Side-chain changes in a minibinder against RsfS

The target was ribosomal silencing factor RsfS from an Omnitrophica bacterium.

Target sequence: MNASSSEVKAKVLKLLEFVLEKQANEPVILDVRKTGLSDYFIICSAPSEEQVRAIYNQVLKQCKKNKIKIYHRQDDELSCWVLLDFFDVILHVFTDEARYFYNLEYLWQPAIKMSSIPPAPKKSSKT

Starting minibinder: SEEEEMKELEEVLKEILELSKKMKPESAEVHEELVEGLKEDVENGVPVAPVLKVAKFIRELLRRR

Backbone model:
């Protein structure tokens, strides 16, 4: 798949719209192009596995409607971490608890710039 | 078991670095940093199972390249 940079960013914005339509919590965009593995991750969350599934299903529905190709998906049963792989963009939907424990946002941070798309608010209980 | 998961993690991390040899030097350096970060997470008390799941995700991204 040979999408241009503007096409990839348009896909990111569309996918962001889809998760927000189903009230995903605090979506963030990570620019992972330096990894050579993908271009962007979208990370969002929801309070329960059922709500994670609802967001996932909404995105599937909207991708079919908008003819957005999905390369791989991992979605067996109720899960605390599901993903949709669009090759140049990967959407991650976690339960709120799993998002905290897996902490992908921190893991990638030394090698990545955060996008100019507004990040989720950070909460710090101590300095 | 956690011992089995730790052995599997070590194997997956080694495979990540092997697959990374086909990548540009800048990307390979990032992969080394990711591997070191995952090792540090385990050393700092993060459970092995979620770390292993992240490692497997990275491996799958490398395999599709």
């Amino acid at each position: 798949m040979n999408a241009s940079s503007s096409e990839v960013k348009a896909k990111v914005l569309k996918l962001l719209e889809f998760v927000l339509e189903k009230q995903a919590n605090e979506p963030v965009i990570l620019d992972v192009r330096k990894t050579g593995l993908s271009d962007y991750f979208i990370i969002c969350s929801a309070p329960s596995e059922e709500q994670v599934r609802a967001i996932y299903n909404q995105v599937l529905k909207q991708c079919k409607k908008n003819k957005i190709k999905i390369y791989h998906r991992q979605d067996d049963e109720l899960s605390c971490w599901v993903l949709l792989d669009f090759f140049d963009v990967i959407l991650h939907v976690f339960t709120d608890e799993a998002r905290y424990f897996y902490n992908l946002e921190y893991l990638w941070q030394p090698a990545i710039k955060m996008s100019s798309i507004p990040p989720a608010p950070k909460k710090s209980s101590k300095t | 078991s956690e011992e089995e998961e730790m052995k599997e993690l070590e194997e997956v991390l080694k495979e990540i670095l092997e697959l990374s040899k086909k990548m540009k030097p800048e990307s390979a350096e990032v992969h080394e940093e990711l591997v070191e970060g995952l090792k540090e997470d385990v050393e700092n008390g993060v459970p092995v199972a979620p770390v292993l799941k992240v490692a497997k995700f990275i491996r799958e991204l490398l395999r599709r390249r």

All structures here were computer models, and the effects on binding were predicted from them rather than measured.

The first candidate carried E26D/P50F. The binder's Glu26, in helix 2, only grazed target Lys34, while Pro50, in helix 3, rested on target Tyr102. The pair was predicted to be harmless but no improvement, so the starting design remained the parent. Asp26 made no lasting contact, and Phe50 spread across target Leu78, Trp81, Phe94 and Tyr102. Losses elsewhere, including the contact between binder Leu61 and target Phe41, may have offset that broader footprint.

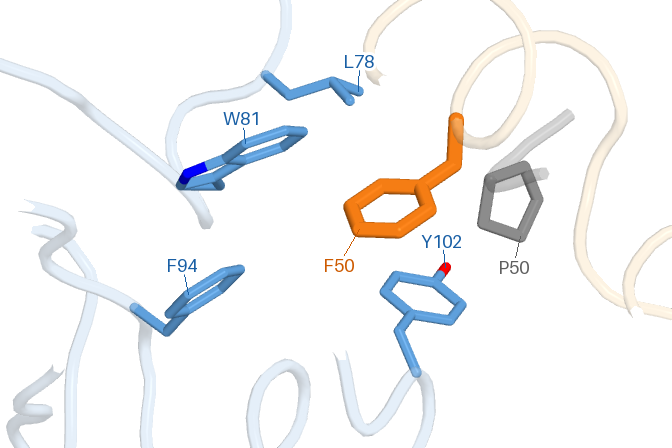
P50F is shown with the old side chain gray, the new one orange, and target Leu78, Trp81, Phe94 and Tyr102 blue. Each close-up shows one of several predicted models, with close polar atoms joined by dashes; the text counts only contacts that most of the models share.

L61I altered a helix 3 leucine that sat against target Leu37, Phe41 and Ile90. This change was predicted to be harmful and was dropped. Isoleucine kept Leu37 and Ile90 but missed Phe41. The two side chains are equal in size and similarly greasy, so the position of the branch probably mattered for fitting this patch.

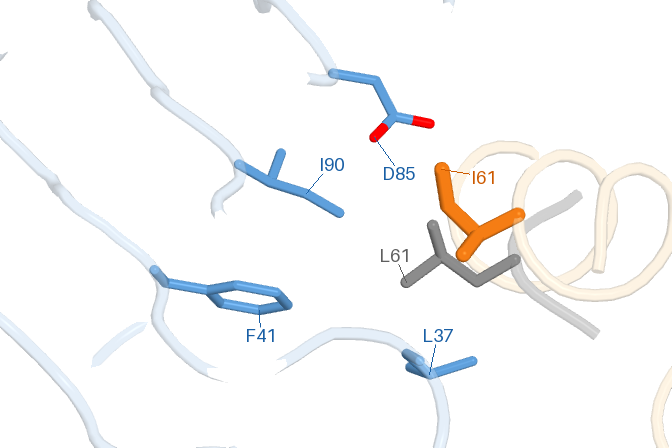
L61I is shown among target Leu37, Phe41 and Ile90.

In K53R/V54I, both original binder residues touched target Trp81 and Tyr102, and Val54 also reached target Leu104. The prediction was neutral, and the parent stood. Both replacements preserved that packing, with Arg53 adding a hydrogen bond to the Trp81 backbone. These conservative swaps apparently did much the same job as the originals.

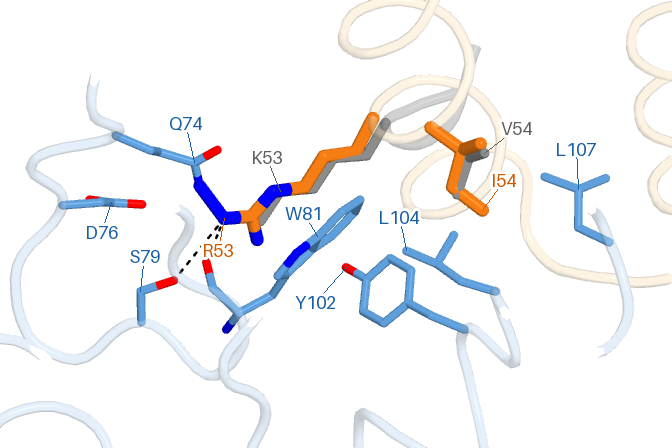
K53R/V54I is shown beside target Trp81, Tyr102 and Leu104.

Next came S27Y/E60D. Binder Ser27, in helix 2, hydrogen-bonded to the backbone of target Lys34 and Thr35, whereas Glu60, in helix 3, had no stable partner on the target. Predicted to be helpful, this pair went into a new parent. Tyr27 traded the hydrogen bonds for packing along target Lys34, Thr35 and Gly36, and Asp60 just brushed target Gln74. The surface covered by the ring was a plausible source of the gain, but neither change was tested alone.

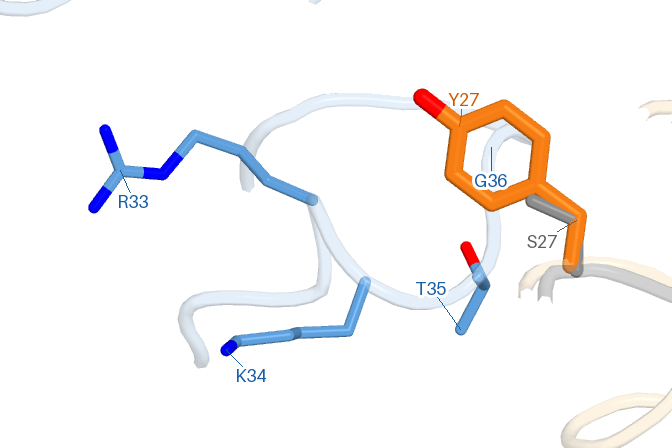
S27Y is shown alongside target Lys34, Thr35 and Gly36.

P50F was then tried alone, replacing a proline that now lay against target Phe101 and Tyr102. It was predicted to make little difference and was not kept. Phe50 reached target Leu78, Cys80, Ala98 and Tyr102, but binder Lys53 lost Tyr102 and binder Leu61 again lost target Phe41. The ring seemed to redistribute contacts without a net benefit.

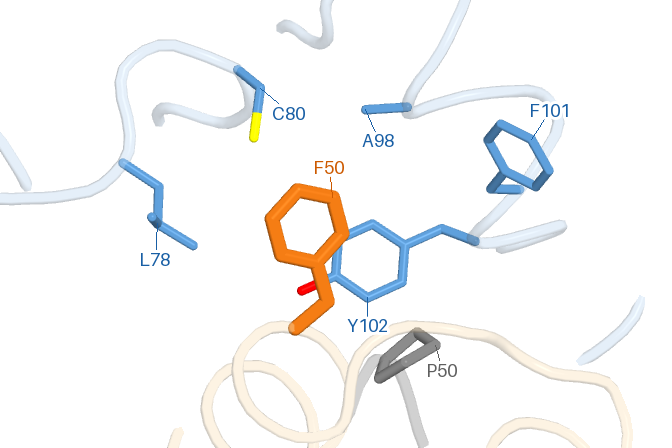
P50F is shown with target Leu78, Cys80, Ala98, Phe101 and Tyr102.

F57L changed a helix 3 phenylalanine nestled among target Phe41, Trp81, Leu83, Ile90, His92 and Trp108. The swap was predicted to be harmful, so Phe57 stayed. Leucine managed only glancing contact with Leu83 and His92. It most likely lacked the reach and flat face needed to fill this aromatic-rich pocket.

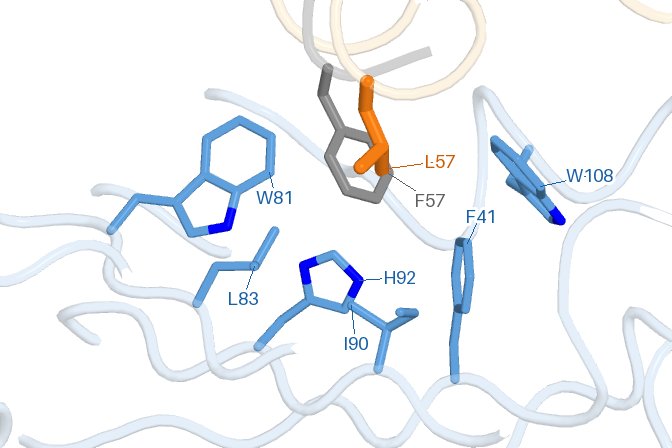
F57L is shown amid target Phe41, Trp81, Leu83, Ile90, His92 and Trp108.

P50D/L61R replaced the proline on target Phe101 and Tyr102 and the leucine on target Leu37, Phe41 and Ile90. This combination was predicted to be very harmful and was discarded. The binder shifted on the target. Asp50 hydrogen-bonded to target Ser79, while Arg61 formed a salt bridge with target Asp85 and bonded to the backbone of target Leu37 and Phe87. These polar links presumably could not repay the lost hydrophobic packing, though the blame could not be divided between the changes.

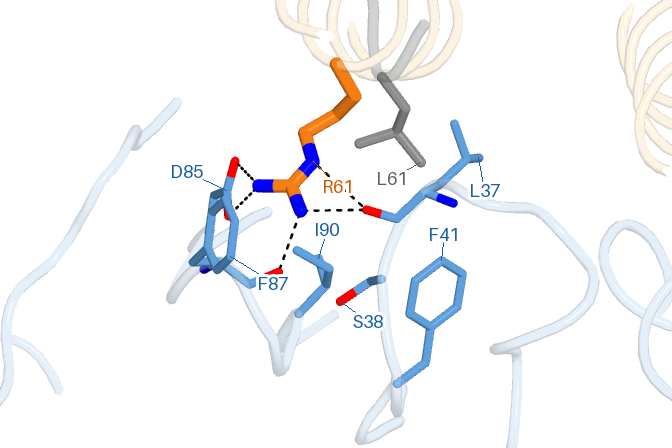
L61R is shown near target Leu37, Phe41, Asp85, Phe87 and Ile90.

L61I/R64Y involved the same leucine and the binder's Arg64, a turn further along. That arginine paired with target Asp85, bonded to the backbone of target Leu37 and Phe87, and leaned on target Tyr71 and Phe87. The predicted effect was harmful, leaving the parent in place. Ile61 again missed target Phe41, and Tyr64 touched only target His72, although binder Arg65 took over the Asp85 bridge. Since L61I had been unfavorable alone, the tyrosine's own effect was unclear.

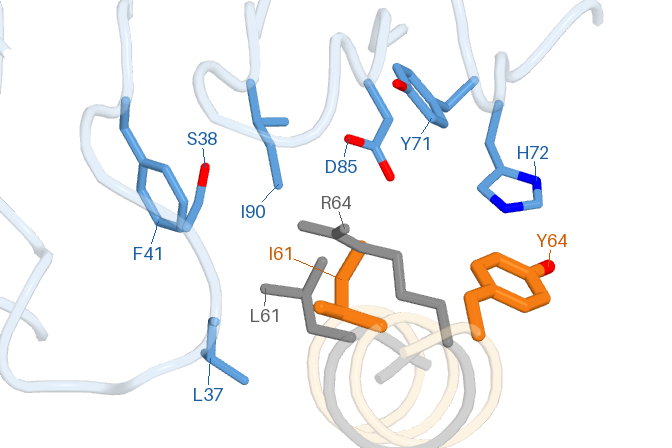
L61I/R64Y is shown with target Leu37, Phe41, His72, Asp85 and Ile90.

With E26Y/V54I, the outgoing residues were a glutamate at the edge of target Lys34 and a valine against target Trp81, Tyr102 and Leu104. The changes were predicted to be harmful, and neither was retained. Tyr26 settled on Lys34, but Ile54 lost Tyr102, and binder Phe57 and Leu61 lost target Trp81 and Ile90, respectively. Disturbed packing along helix 3 may have been responsible, although V54I had been tolerated alongside K53R.

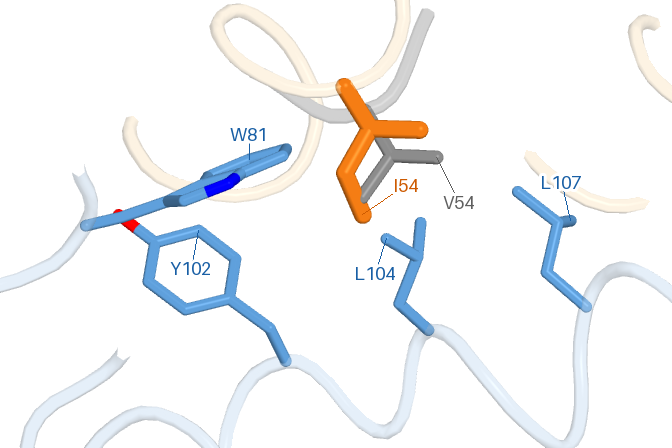
V54I is shown next to target Trp81, Tyr102, Leu104 and Leu107.

E33Y/F57W exchanged a helix 2 glutamate that skimmed target Ala111 and the phenylalanine in the aromatic pocket. This candidate was predicted to be harmless, with no gain to displace the parent. Tyr33 lay on target Pro110, and Trp57 touched the same pocket residues as Phe57 had. Together with F57L, this suggested that the pocket suited a large aromatic ring of either kind.

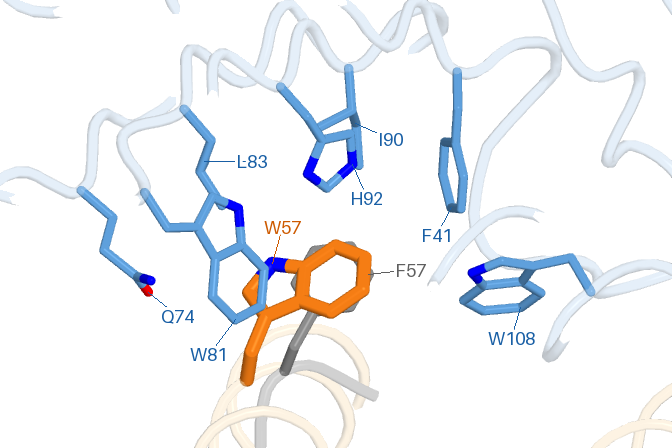
F57W is shown among target Phe41, Trp81, Leu83, Ile90, His92 and Trp108.

In E33Q/D60L, the binder's Glu33 and Asp60 had only faint contact with target Ala111 and Gln74, respectively. Replacing them was predicted to be harmful, and the parent was kept. Gln33 grazed target Pro110, Leu60 grazed Gln74, and binder Pro50 lost target Phe101. These small differences did not clearly explain the result.

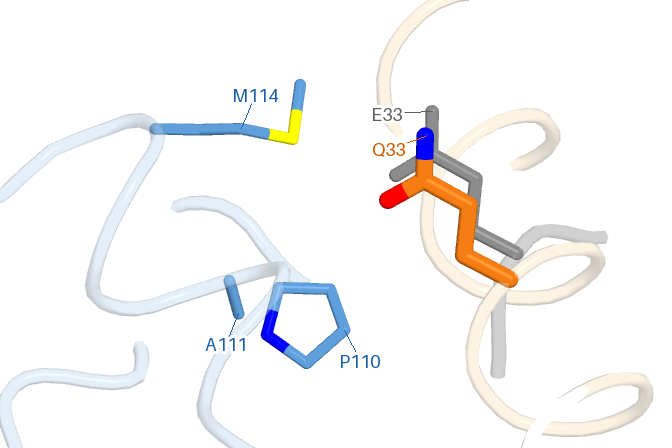
E33Q is shown near target Pro110, Ala111 and Met114.

R64M/R65V changed the binder's C-terminus, where Arg64 held target Asp85 and the backbone of Leu37 and Phe87, and Arg65 lightly touched target Gly36, Leu37 and Phe87. The candidate was rejected, its changes predicted to be severely harmful. Met64 scarcely reached Asp85, and Val65 simply rested on Leu37. Unlike in L61I/R64Y, no neighboring arginine took over the salt bridge, which may explain the larger penalty.

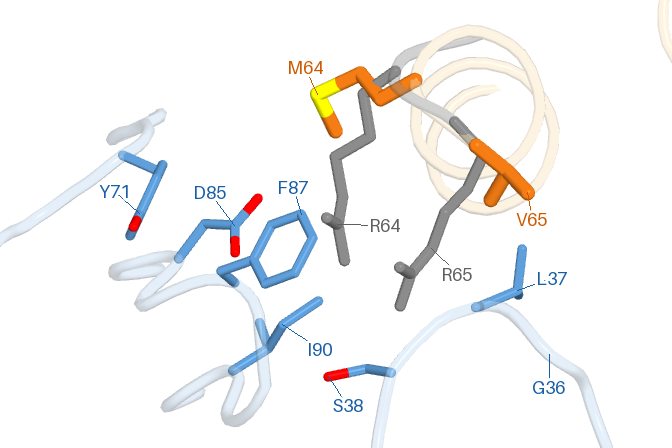
R64M/R65V is shown with target Gly36, Leu37, Asp85 and Phe87.

P50F/V54S revisited the proline on target Phe101 and Tyr102 and the valine on target Trp81, Tyr102 and Leu104. The pair was predicted to be helpful and was carried forward. Phe50 covered target Leu78, Cys80, Trp81, Ala98 and Tyr102, while Ser54 hydrogen-bonded to Tyr102. Because P50F alone had been neutral on the same parent, the serine appeared to make the difference, at least beside Phe50. A small polar residue may have made room for the ring while giving Tyr102 a partner.

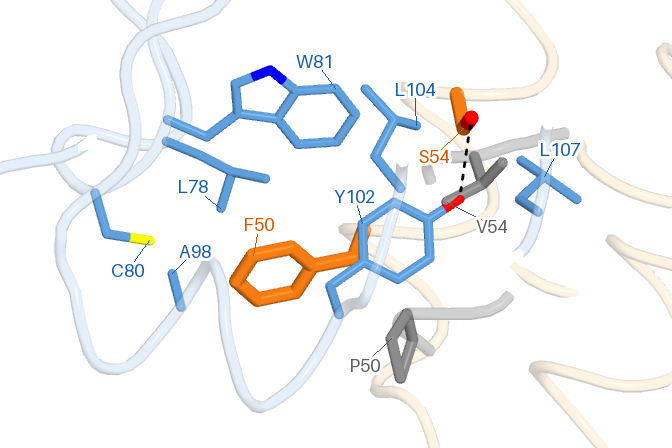
P50F/V54S is shown beside target Leu78, Cys80, Trp81, Ala98 and Tyr102.

K53D reversed the charge of a binder lysine that lay along target Gln74, Leu78 and Trp81 and bonded to the Trp81 backbone. The reversal was predicted to be helpful, and this candidate became the parent. Asp53 touched Leu78 and hydrogen-bonded to target Tyr102, while binder Phe57 regained Trp81 and binder Leu61 picked up target Ile90. A carboxylate is a good acceptor for a tyrosine hydroxyl, and the shorter side chain may also have let helix 3 seat better.

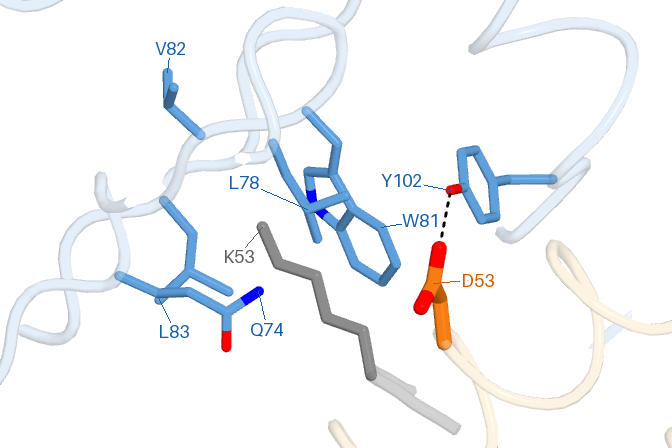
K53D is shown with target Gln74, Leu78, Trp81 and Tyr102.

D41Q/L62M replaced a helix 2 aspartate with no persistent target contact and a helix 3 leucine resting on target Leu37. Both changes entered the parent, as together they were predicted to be helpful. Gln41 hydrogen-bonded to the backbone of target Tyr102, and Met62 stayed on Leu37. Glutamine's longer reach and amide group offered a likely explanation, though a contribution from methionine could not be excluded.

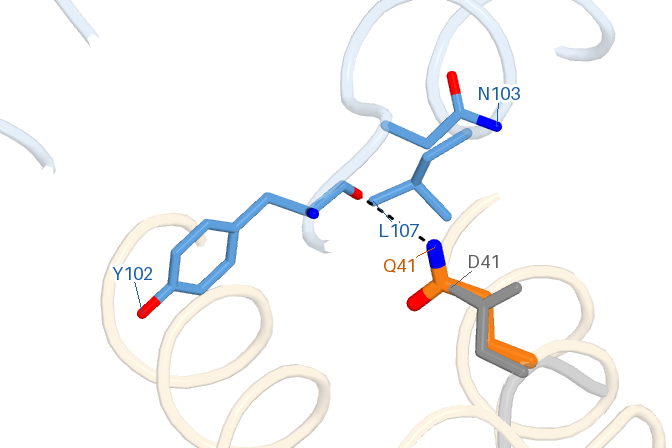
D41Q is shown near target Tyr102, Asn103 and Leu107.

S54I/R65L followed. By now binder Ser54 only skirted target Trp81, Tyr102, Leu104 and Leu107, while binder Arg65 paired with target Asp85 and bonded to the backbone of target Leu37 and Phe87. The changes were predicted to be harmful and were not adopted. Ile54 packed against Trp81, Tyr102 and Leu104, and Leu65 against Leu37 and Phe87. Losing Arg65's salt bridge may have been costly, but binder Phe57 also lost target Trp108 and binder Arg64 left target His72, so the cause remained uncertain.

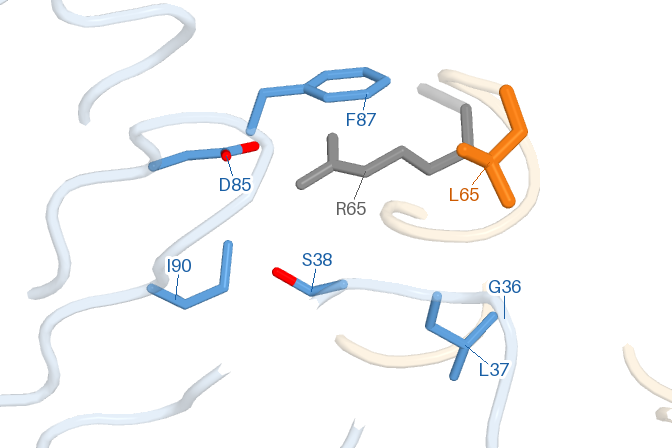
R65L is shown alongside target Leu37, Asp85 and Phe87.

The best design overall carried S27Y/D41Q/P50F/K53D/V54S/E60D/L62M. It was predicted to be far better than the start, and its interface was modelled with confidence.

Final minibinder: SEEEEMKELEEVLKEILELSKKMKPEYAEVHEELVEGLKEQVENGVPVAFVLDSAKFIRDLMRRR

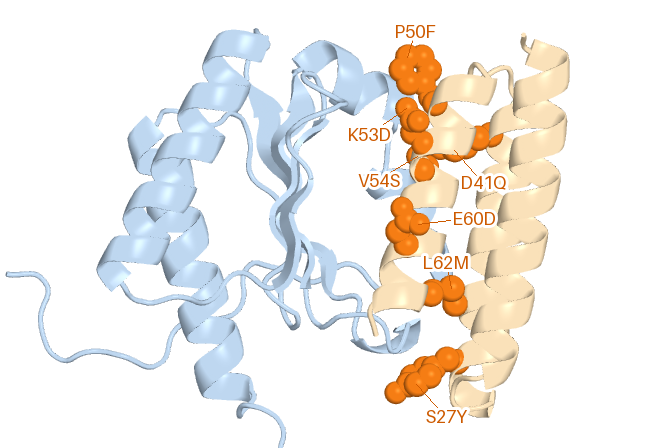
The final complex is shown with the target pale blue, the binder pale orange, and side chains that differ from the start as orange spheres.

The predictions favored a binder with a hydrophobic center on helix 3: a large aromatic at position 57 for the target pocket around Phe41, Trp81 and Trp108, and leucine at 61 against target Leu37 and Ile90. At binder positions 64 and 65 they favored arginines, able to reach target Asp85 and the nearby backbone. Around target Tyr102, the preferred arrangement was phenylalanine at 50 together with serine at 54, plus aspartate at 53 as a hydrogen-bond acceptor. On helix 2, tyrosine at 27 along target Lys34 to Gly36 and glutamine at 41 near the Tyr102 backbone were favored, each only as part of a pair, with Asp60 and Met62 respectively. The predictions argued against shrinking position 57 to leucine, putting isoleucine at 61, introducing charges at 50 and 61 together, or removing both of the arginines at 64 and 65.